# Nanobody mutations at the surface of a bacterial YokE-like PH domain

The site on this bacterial YokE-like PH domain-containing protein poses a mixed chemical problem. Charged and polar helix residues, a stretch of β-sheet, and loops bearing aromatic side chains lie close together, so a binder must cover nonpolar surface while leaving polar groups with partners or access to water.

Target sequence: MNEQKLEKQRQNLVERGVLSPDEKLYGSSTINYTEKLVGRIETWNQGGVAIFTDRQVILTKGFSCEYIHIPYSCIKELGKCNQGFFPIGMVITYENRESGEIVTEKISLGKRKKWLQIISEKTGL

Starting nanobody: QVQLQESGGGLVQPGGSLRLSCIASGRTDGLFIQGWFRQVPGKERTFVSGIQIKGGIPYYVNSVKGRFTISRDRAKNTVYLQMNSLKPEDTAVYYCAAKDLEILKVYWGQGTQVTVSS

Folding the sequences together gives this model.
């Protein structure tokens, strides 16, 4: 994604209240949630977008306009996994700021190495 | 911009079937998911089914699972909802929806009425 498209995406996300006005957007990727990650298929687990910023990872599912905000300080574990035979999966364990609940998400995405490096650098994991 | 046009609604008996169609036009190369919502008067739109454009992975709300089938014709840029074993509680206006990856906007069709008479 070139710099102009990235800045347009950032501006749209700020306008929609998803990002802070001074938040830096590193990029976004389509993701798939595995149908077996939490033992059941739901409408919110079909597919979505991961958004990577200087402050957080944001996940959205399907058509939802509800965004799961995961500040880097809330990420407890970071890992790799396979989706079938393909080494494209990422496992993120984080603390939900509102509930205090520890949540693990298993997602598949493109450019996994890039995004793992960014999260690892931000979290020390 | 993306434009969505539904068709295929109508009146059907309980136990009957209908197939809804949704043609997407405009800047569709950025869409990552298409699907269907429905709305009963006085209530919010609710998710029915969706299909990821890459990979064709379908998703359903529990109340329609096993009765409804979503599919996509890539050549026609059209999404279908085959609705079988229809019940009176399936009566609603059905809206086609699509979500854009770049700006994360949801686009809506105008809706098509489905009535399951009791």
């Amino acid at each position: 994604m070139n710099e102009q498209k990235l800045e347009k995406q950032r501006q749209n996300l700020v306008e929609r209240g998803v990002l802070s006005p001074d938040e830096k957007l590193y990029g976004s990727s389509t993701i798939n949630y595995t149908e077996k990650l939490v033992g059941r298929i739901e409408t919110w687990n079909q597919g979505g977008v991961a958004i990577f910023t200087d402050r957080q990872v944001i996940l959205t599912k399907g058509f939802s306009c509800e965004y799961i905000h995961i500040p880097y300080s809330c990420i407890k574990e970071l890992g790799k996994c396979n989706q079938g035979f393909f080494p494209i999966g990422m496992v993120i364990t984080y603390e939900n700021r509102e509930s205090g609940e520890i949540v693990t998400e298993k997602i598949s995405l493109g450019k996994r190495k890039k995004w793992l490096q960014i999260i690892s650098e931000k979290t020390g994991l | 911009q993306v434009q969505l046009q539904e068709s295929g609604g109508g009146l059907v008996q309980p136990g009957g079937s209908l197939r809804l169609s949704c043609i997407a036009s405009g800047r569709t190369d950025g869409l990552f998911i298409q699907g269907w919502f429905r709305q009963v008067p006085g209530k919010e739109r609710t998710f029915v089914s969706g299909i990821q454009i890459k990979g064709g992975i379908p998703y359903y709300v529990n109340s329609v699972k096993g009765r409804f089938t979503i599919s996509r014709d890539r050549a026609k840029n059209t999404v279908y909802l085959q609705m079988n074993s229809l019940k009176p509680e399936d009566t609603a206006v059905y809206y086609c929806a699509a979500k854009d990856l770049e700006i994360l906007k949801v686009y809506w069709g105008q809706g098509t009425q489905v009535t399951v008479s009791s």

All structures and outcomes here are computational predictions, with no experimental check. Residues are numbered sequentially along each chain, not by an antibody scheme. Each round mutates the parent, meaning the best design so far, and is compared with it.

## Round 1: glycine 30 to aspartate and glutamine 52 to methionine

Mutating glycine 30 to aspartate in CDR1 and glutamine 52 to methionine in CDR2 is predicted to be beneficial. Gly30 has no stable partner, whereas Asp30 forms a salt bridge with target Lys5. Gln52 only grazes target Ile31, Asn32 and Gly47, while Met52 settles against Gly47, whose exposed backbone may suit a flexible, nonpolar side chain. The round does not separate the two contributions, and both mutations are carried forward.

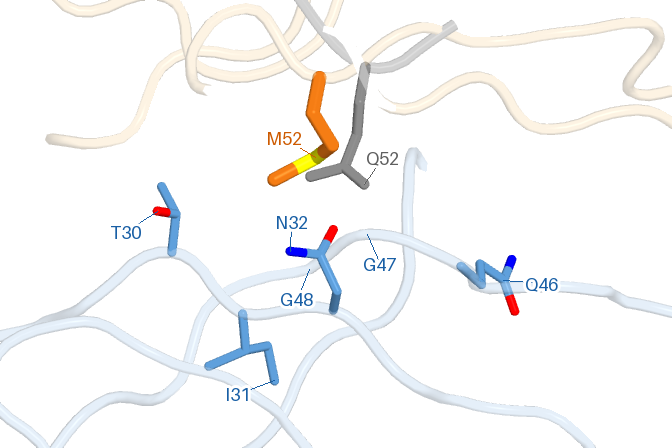
Glutamine 52 (gray) to methionine (orange), with target residues including Ile31, Asn32 and Gly47 in blue. Each close-up shows one of several predicted models, with close polar atoms joined by dashes; some don't hold up in repeat predictions, and the text doesn't count them.

## Round 2: aspartate 30 to tyrosine and tyrosine 59 to threonine

Together, aspartate 30 to tyrosine and tyrosine 59 to threonine are predicted to be neutral. Tyr30 replaces the salt bridge to target Lys5 with a hydrogen bond and packing. In CDR2, Tyr59 lies against target Asn45 and Gln46, while the shorter Thr59 only brushes Trp44 and Gln46. Binder Leu104 gains contact with target Ile51. Gains and losses may cancel, or each may be small. The parent is retained.

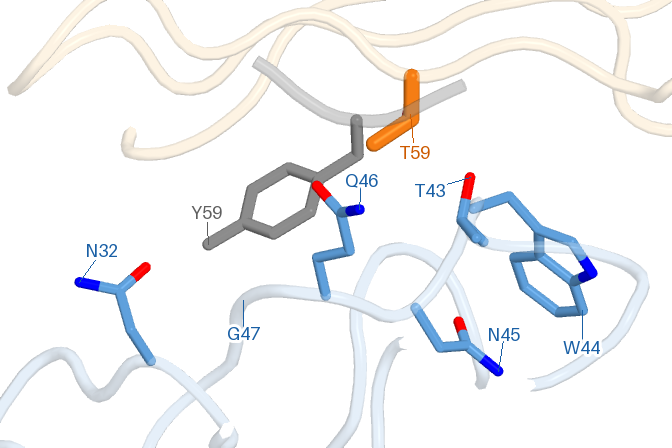
Tyrosine 59 to threonine, beside target Trp44, Asn45 and Gln46.

## Round 3: leucine 101 to phenylalanine

In CDR3, leucine 101 to phenylalanine is predicted to be beneficial. Both residues touch target Val49 and make a backbone hydrogen bond to Gln9, but the ring also reaches Met1, Ser28, Ser29 and Thr30. Elsewhere, binder Phe47 meets target Trp44, and binder Tyr60 gains a backbone hydrogen bond to target Thr43. The ring may fit this part of the sheet better than leucine does, though wider coverage need not be the cause. Phe101 joins the parent.

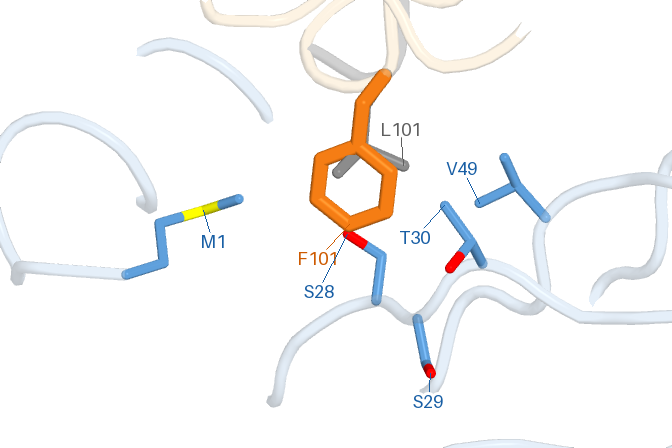
Leucine 101 to phenylalanine, with target Met1, Ser28, Ser29, Thr30 and Val49.

## Round 4: isoleucine 33 to aspartate

Isoleucine 33 to aspartate, in CDR1, is predicted to be strongly deleterious and is discarded. Ile33 rests against target Phe63, a loop residue that binder Phe37, Phe47, Ala97 and Val106 also surround. With Asp33, the nanobody cannot be placed reliably on the target, so no new contacts can be described. A likely cause is the cost of removing water from a carboxylate in this nonpolar pocket.

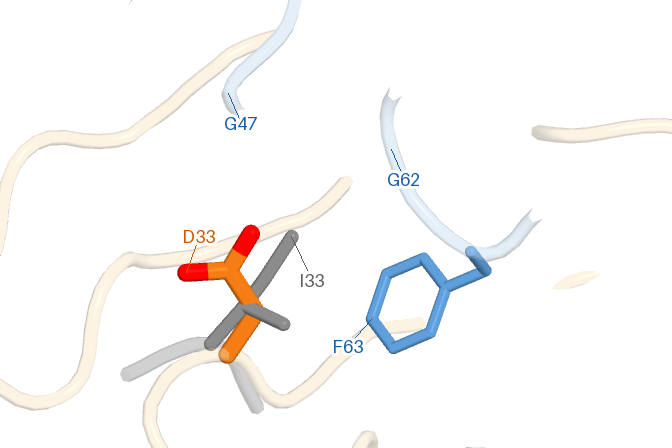
Isoleucine 33 to aspartate, with target Gly47, Gly62 and Phe63.

## Round 5: alanine 98 to glutamine

A strongly deleterious effect is predicted for alanine 98 to glutamine in CDR3. Either residue makes only marginal contact with target Phe63. However, binder Phe32 loses its packing against target Thr30, Gly48 and Val49, while binder Tyr59 and Phe101 pick up target Asn45 and Gly48, respectively. The larger side chain may crowd the nanobody's own loops and displace Phe32. Ala98 stays.

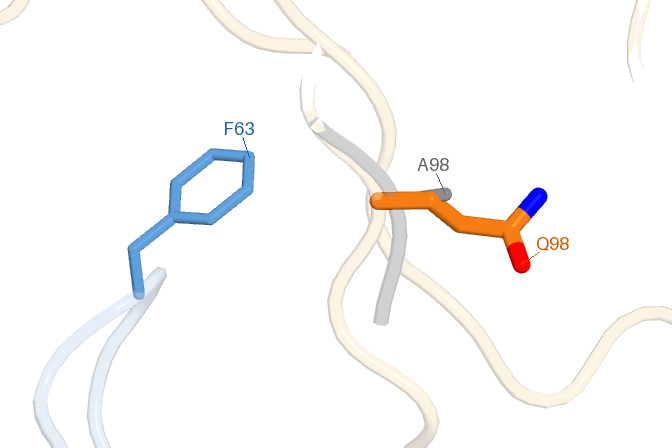
Alanine 98 to glutamine, near target Phe63.

## Round 6: leucine 104 to valine

Shortening leucine 104 to valine in CDR3 is predicted to be strongly deleterious. Leu104 reaches target Val49 and Tyr67, whereas Val104 lies against Arg16. Binder Phe101 and Glu102 also lose their backbone hydrogen bonds to target Gln9, and binder Ile103 leaves target Asn12. This suggests that leucine's reach into a hydrophobic patch holds the adjoining loop against the helix. The parent keeps Leu104.

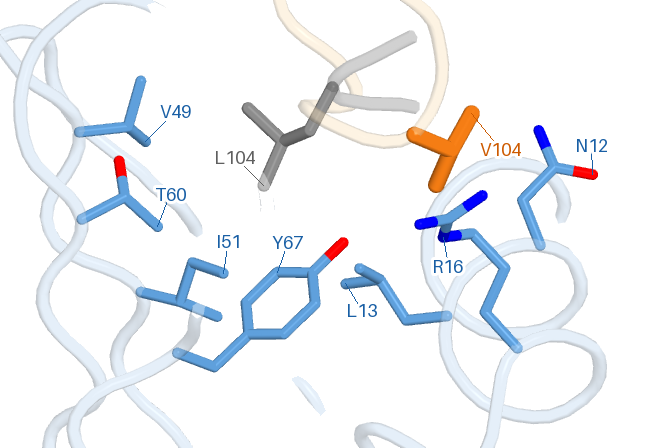
Leucine 104 to valine, among target residues including Arg16, Val49 and Tyr67.

## Round 7: aspartate 30 to serine

Aspartate 30 to serine is predicted to be neutral. Ser30 gives up the salt bridge and has no lasting target contact, but binder Glu102 now pairs with target Lys5. Binder Leu104 gains target Val18 and Thr60, while binder Tyr60 and Phe101 lose backbone hydrogen bonds and Phe101 leaves target Ser28. The Asp30 salt bridge therefore appears dispensable, perhaps because another acid can substitute. Asp30 remains in the parent.

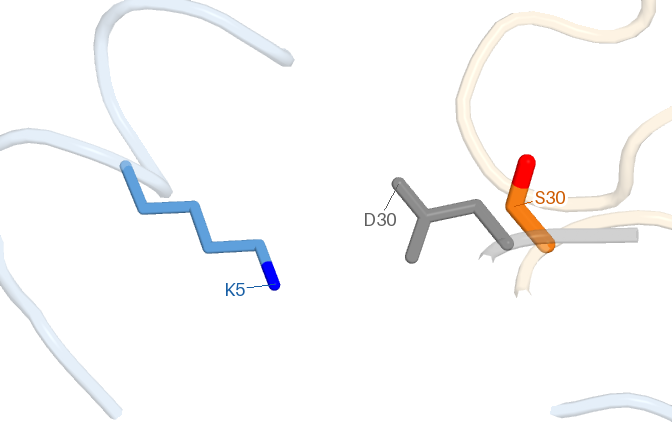
Aspartate 30 to serine, with target Lys5.

## Round 8: isoleucine 33 to leucine

The prediction for isoleucine 33 to leucine is beneficial. Leu33 preserves the contact with target Phe63 and adds the neighboring Gly62. The two side chains have the same size and similar hydrophobicity, so the gain probably comes from shape: branching farther from the backbone may let leucine fit the target loop more closely. Leu33 is carried forward.

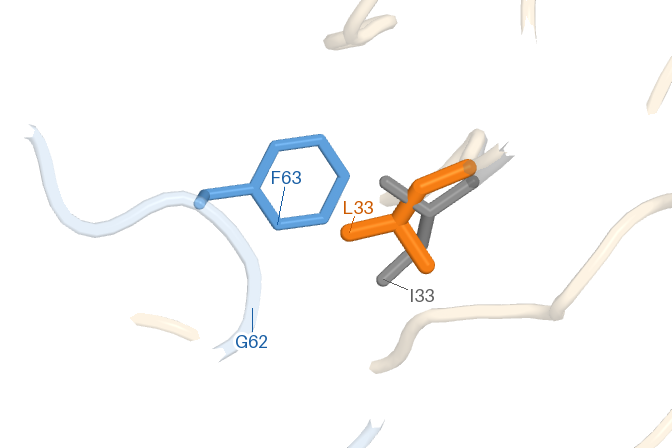
Isoleucine 33 to leucine, beside target Gly62 and Phe63.

## Round 9: isoleucine 57 to asparagine

In CDR2, isoleucine 57 to asparagine is predicted to be neutral. Ile57 skims target Asn32, and Asn57 makes a similarly faint contact with Asn45. A position so loosely engaged seems to accept either nonpolar or polar chemistry. The parent is unchanged.

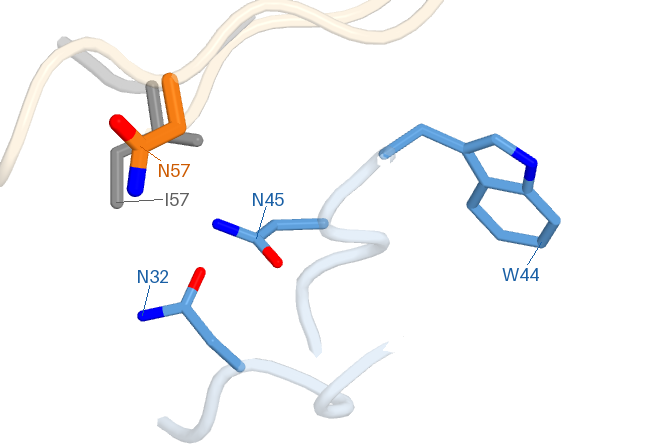
Isoleucine 57 to asparagine, with target Asn32, Trp44 and Asn45.

## Round 10: glycine 55 to aspartate

A neutral result is predicted for glycine 55 to aspartate, also in CDR2. Gly55 has no persistent contact, while Asp55 hydrogen bonds to target Asn32. An exposed hydrogen bond often does little more than replace bonds to water, which may explain the lack of benefit. Gly55 is retained.

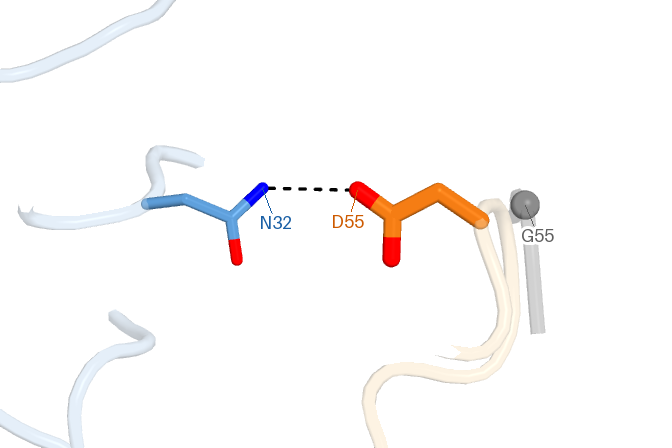
Glycine 55 to aspartate, near target Asn32.

## Round 11: lysine 99 to arginine and isoleucine 103 to threonine

The paired CDR3 mutations lysine 99 to arginine and isoleucine 103 to threonine are predicted to be beneficial. Like lysine, Arg99 lies along target Phe63 and hydrogen bonds to the backbone of Gly62 and Ser64. Thr103 keeps isoleucine's contact with target Asn12 and its backbone hydrogen bond to Arg16. Nearby, binder Leu104 gains target Leu13 and binder Lys105 gains target Arg16, while binder Phe101 loses target Met1.

Arginine's broad guanidinium group may suit the loop carbonyls, and threonine may suit the polar helix face, but neither mutation can be credited alone. Both enter the parent.

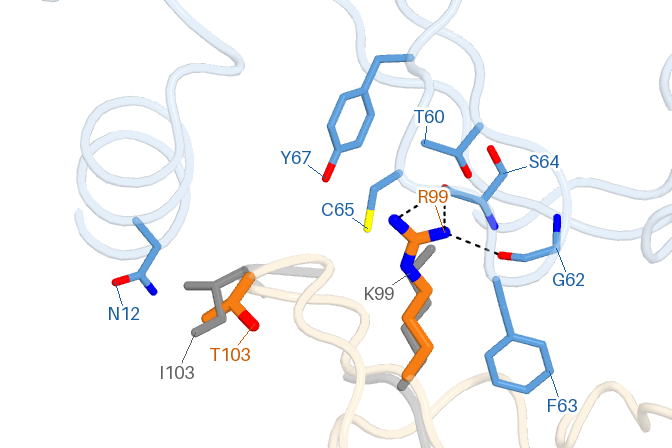
Lysine 99 to arginine and isoleucine 103 to threonine, with target residues including Asn12, Gly62, Phe63 and Ser64.

## Round 12: glutamate 102 to tyrosine

Glutamate 102 to tyrosine, in CDR3, is predicted to be neutral. Glu102 sits against target Lys8 and Gln9, and Tyr102 against Lys5 and Gln9. A potentially repulsive approach between binder Arg27 and target Lys8 disappears and binder Leu104 gains target Thr60, but binder Phe101 loses its backbone hydrogen bond to Gln9. These shifts may offset one another. Glu102 stays.

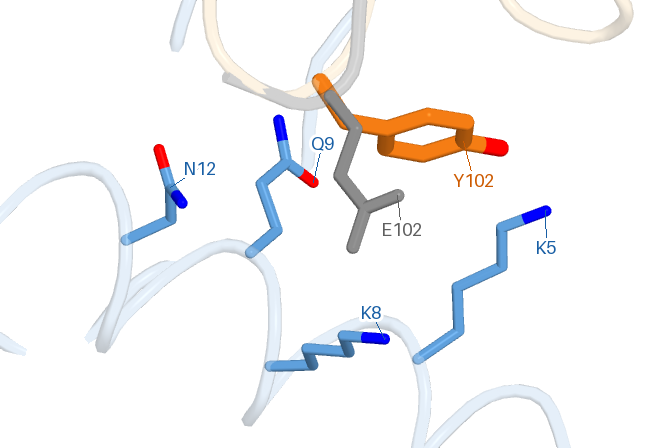
Glutamate 102 to tyrosine, alongside target Lys5, Lys8, Gln9 and Asn12.

## Round 13: phenylalanine 101 to proline

Changing phenylalanine 101 to proline is predicted to be strongly deleterious. Pro101 touches only target Thr30, losing Ser28, Ser29, Val49 and the backbone hydrogen bond to Gln9. Proline lacks an amide hydrogen and restricts the backbone, so it may distort CDR3. New contacts, including hydrogen bonds from binder Arg99 to target Tyr67 and from the binder Glu102 backbone to target Gln9, do not compensate. The mutation is dropped.

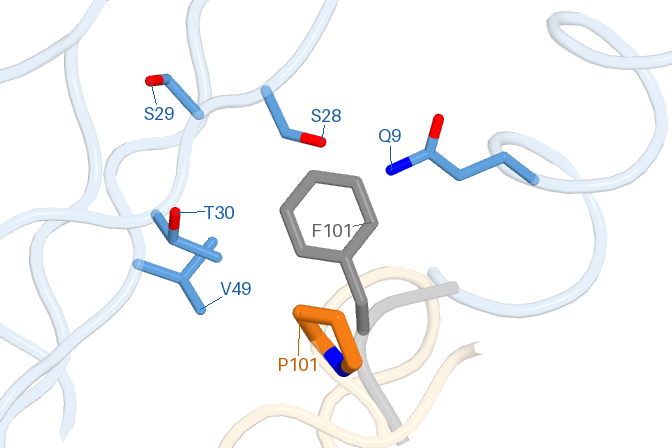
Phenylalanine 101 to proline, with target Gln9, Ser28, Ser29, Thr30 and Val49.

## Round 14: phenylalanine 32 to glutamine

In CDR1, phenylalanine 32 to glutamine is predicted to be strongly deleterious. Gln32 still meets target Gly48 and Val49 but no longer covers Thr30. Binder Phe101 loses its hydrogen bond to target Gln9 and binder Glu102 leaves target Lys8, although binder Leu104 gains target Val18 and Thr60. A flexible polar amide is probably a poor substitute for a flat ring on this patch of sheet. Phe32 is kept.

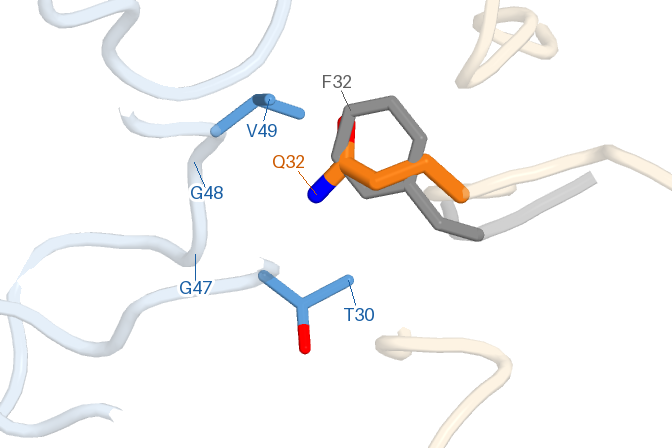
Phenylalanine 32 to glutamine, with target Thr30, Gly47, Gly48 and Val49.

## Round 15: phenylalanine 101 to isoleucine

Phenylalanine 101 to isoleucine is predicted to be neutral, and the parent stands. Ile101 loses target Ser28, Ser29 and Thr30 but keeps Val49 and the backbone hydrogen bond to Gln9, while binder Arg99 gains a hydrogen bond to target Tyr67. The contrast with proline suggests that the retained contacts matter more than the ring's breadth. Leucine makes those same contacts in an earlier parent, however, so they do not explain why it falls behind phenylalanine.

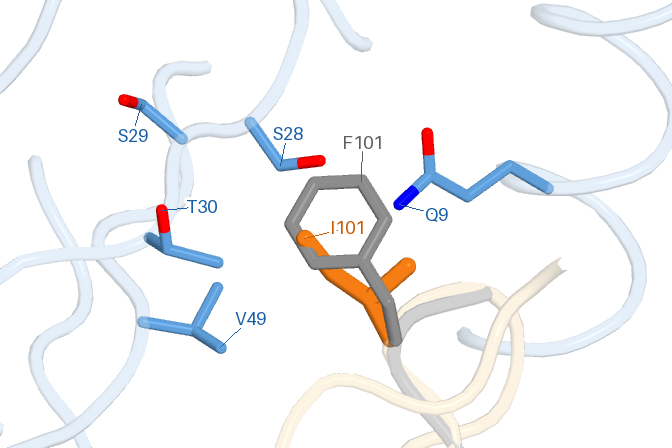
Phenylalanine 101 to isoleucine, with target Gln9, Ser28, Ser29, Thr30 and Val49.

## The resulting design

The best design is the product of round 11, predicted to be a large improvement on the starting nanobody. Its new residues are Asp30, Leu33, Met52, Arg99, Phe101 and Thr103, and its interface is modelled with confidence.

Final sequence: QVQLQESGGGLVQPGGSLRLSCIASGRTDDLFLQGWFRQVPGKERTFVSGIMIKGGIPYYVNSVKGRFTISRDRAKNTVYLQMNSLKPEDTAVYYCAARDFETLKVYWGQGTQVTVSS

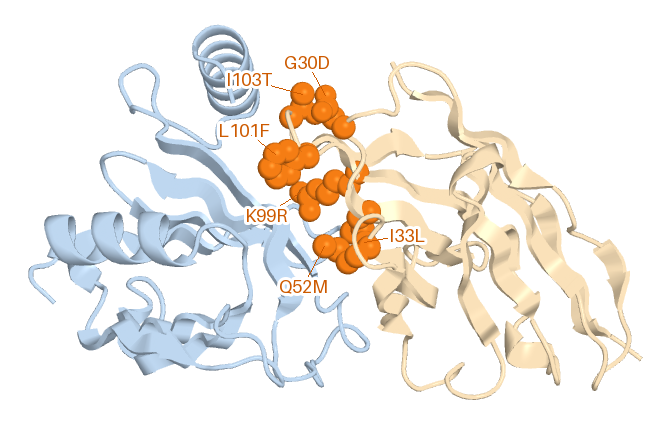
The final complex, with the target in pale blue, the nanobody in pale orange and side chains that differ from the start as orange spheres.

## What this target wants from a binder

The predictions favor a nonpolar pocket around target Phe63, formed by binder Leu33, Phe37, Phe47, Ala97 and Val106, with leucine preferred to isoleucine at 33. Beside it, a long basic side chain at binder position 99 hydrogen bonds to the target loop's backbone. Arginine there is favored in combination with threonine at 103.

Around target Val49, they favor an aromatic ring at binder position 32, leucine's reach at 104, and phenylalanine or isoleucine at 101, with the CDR3 backbone free to bond to target Gln9 and Arg16. Binder positions 30, 55, 57 and 102 are more tolerant, and individual polar contacts from 30 and 55 bring no clear predicted gain.

The changes to avoid, by these predictions, are an acid at binder position 33, a polar replacement for Phe32, added bulk such as glutamine at 98, proline at 101 and a shorter side chain at 104.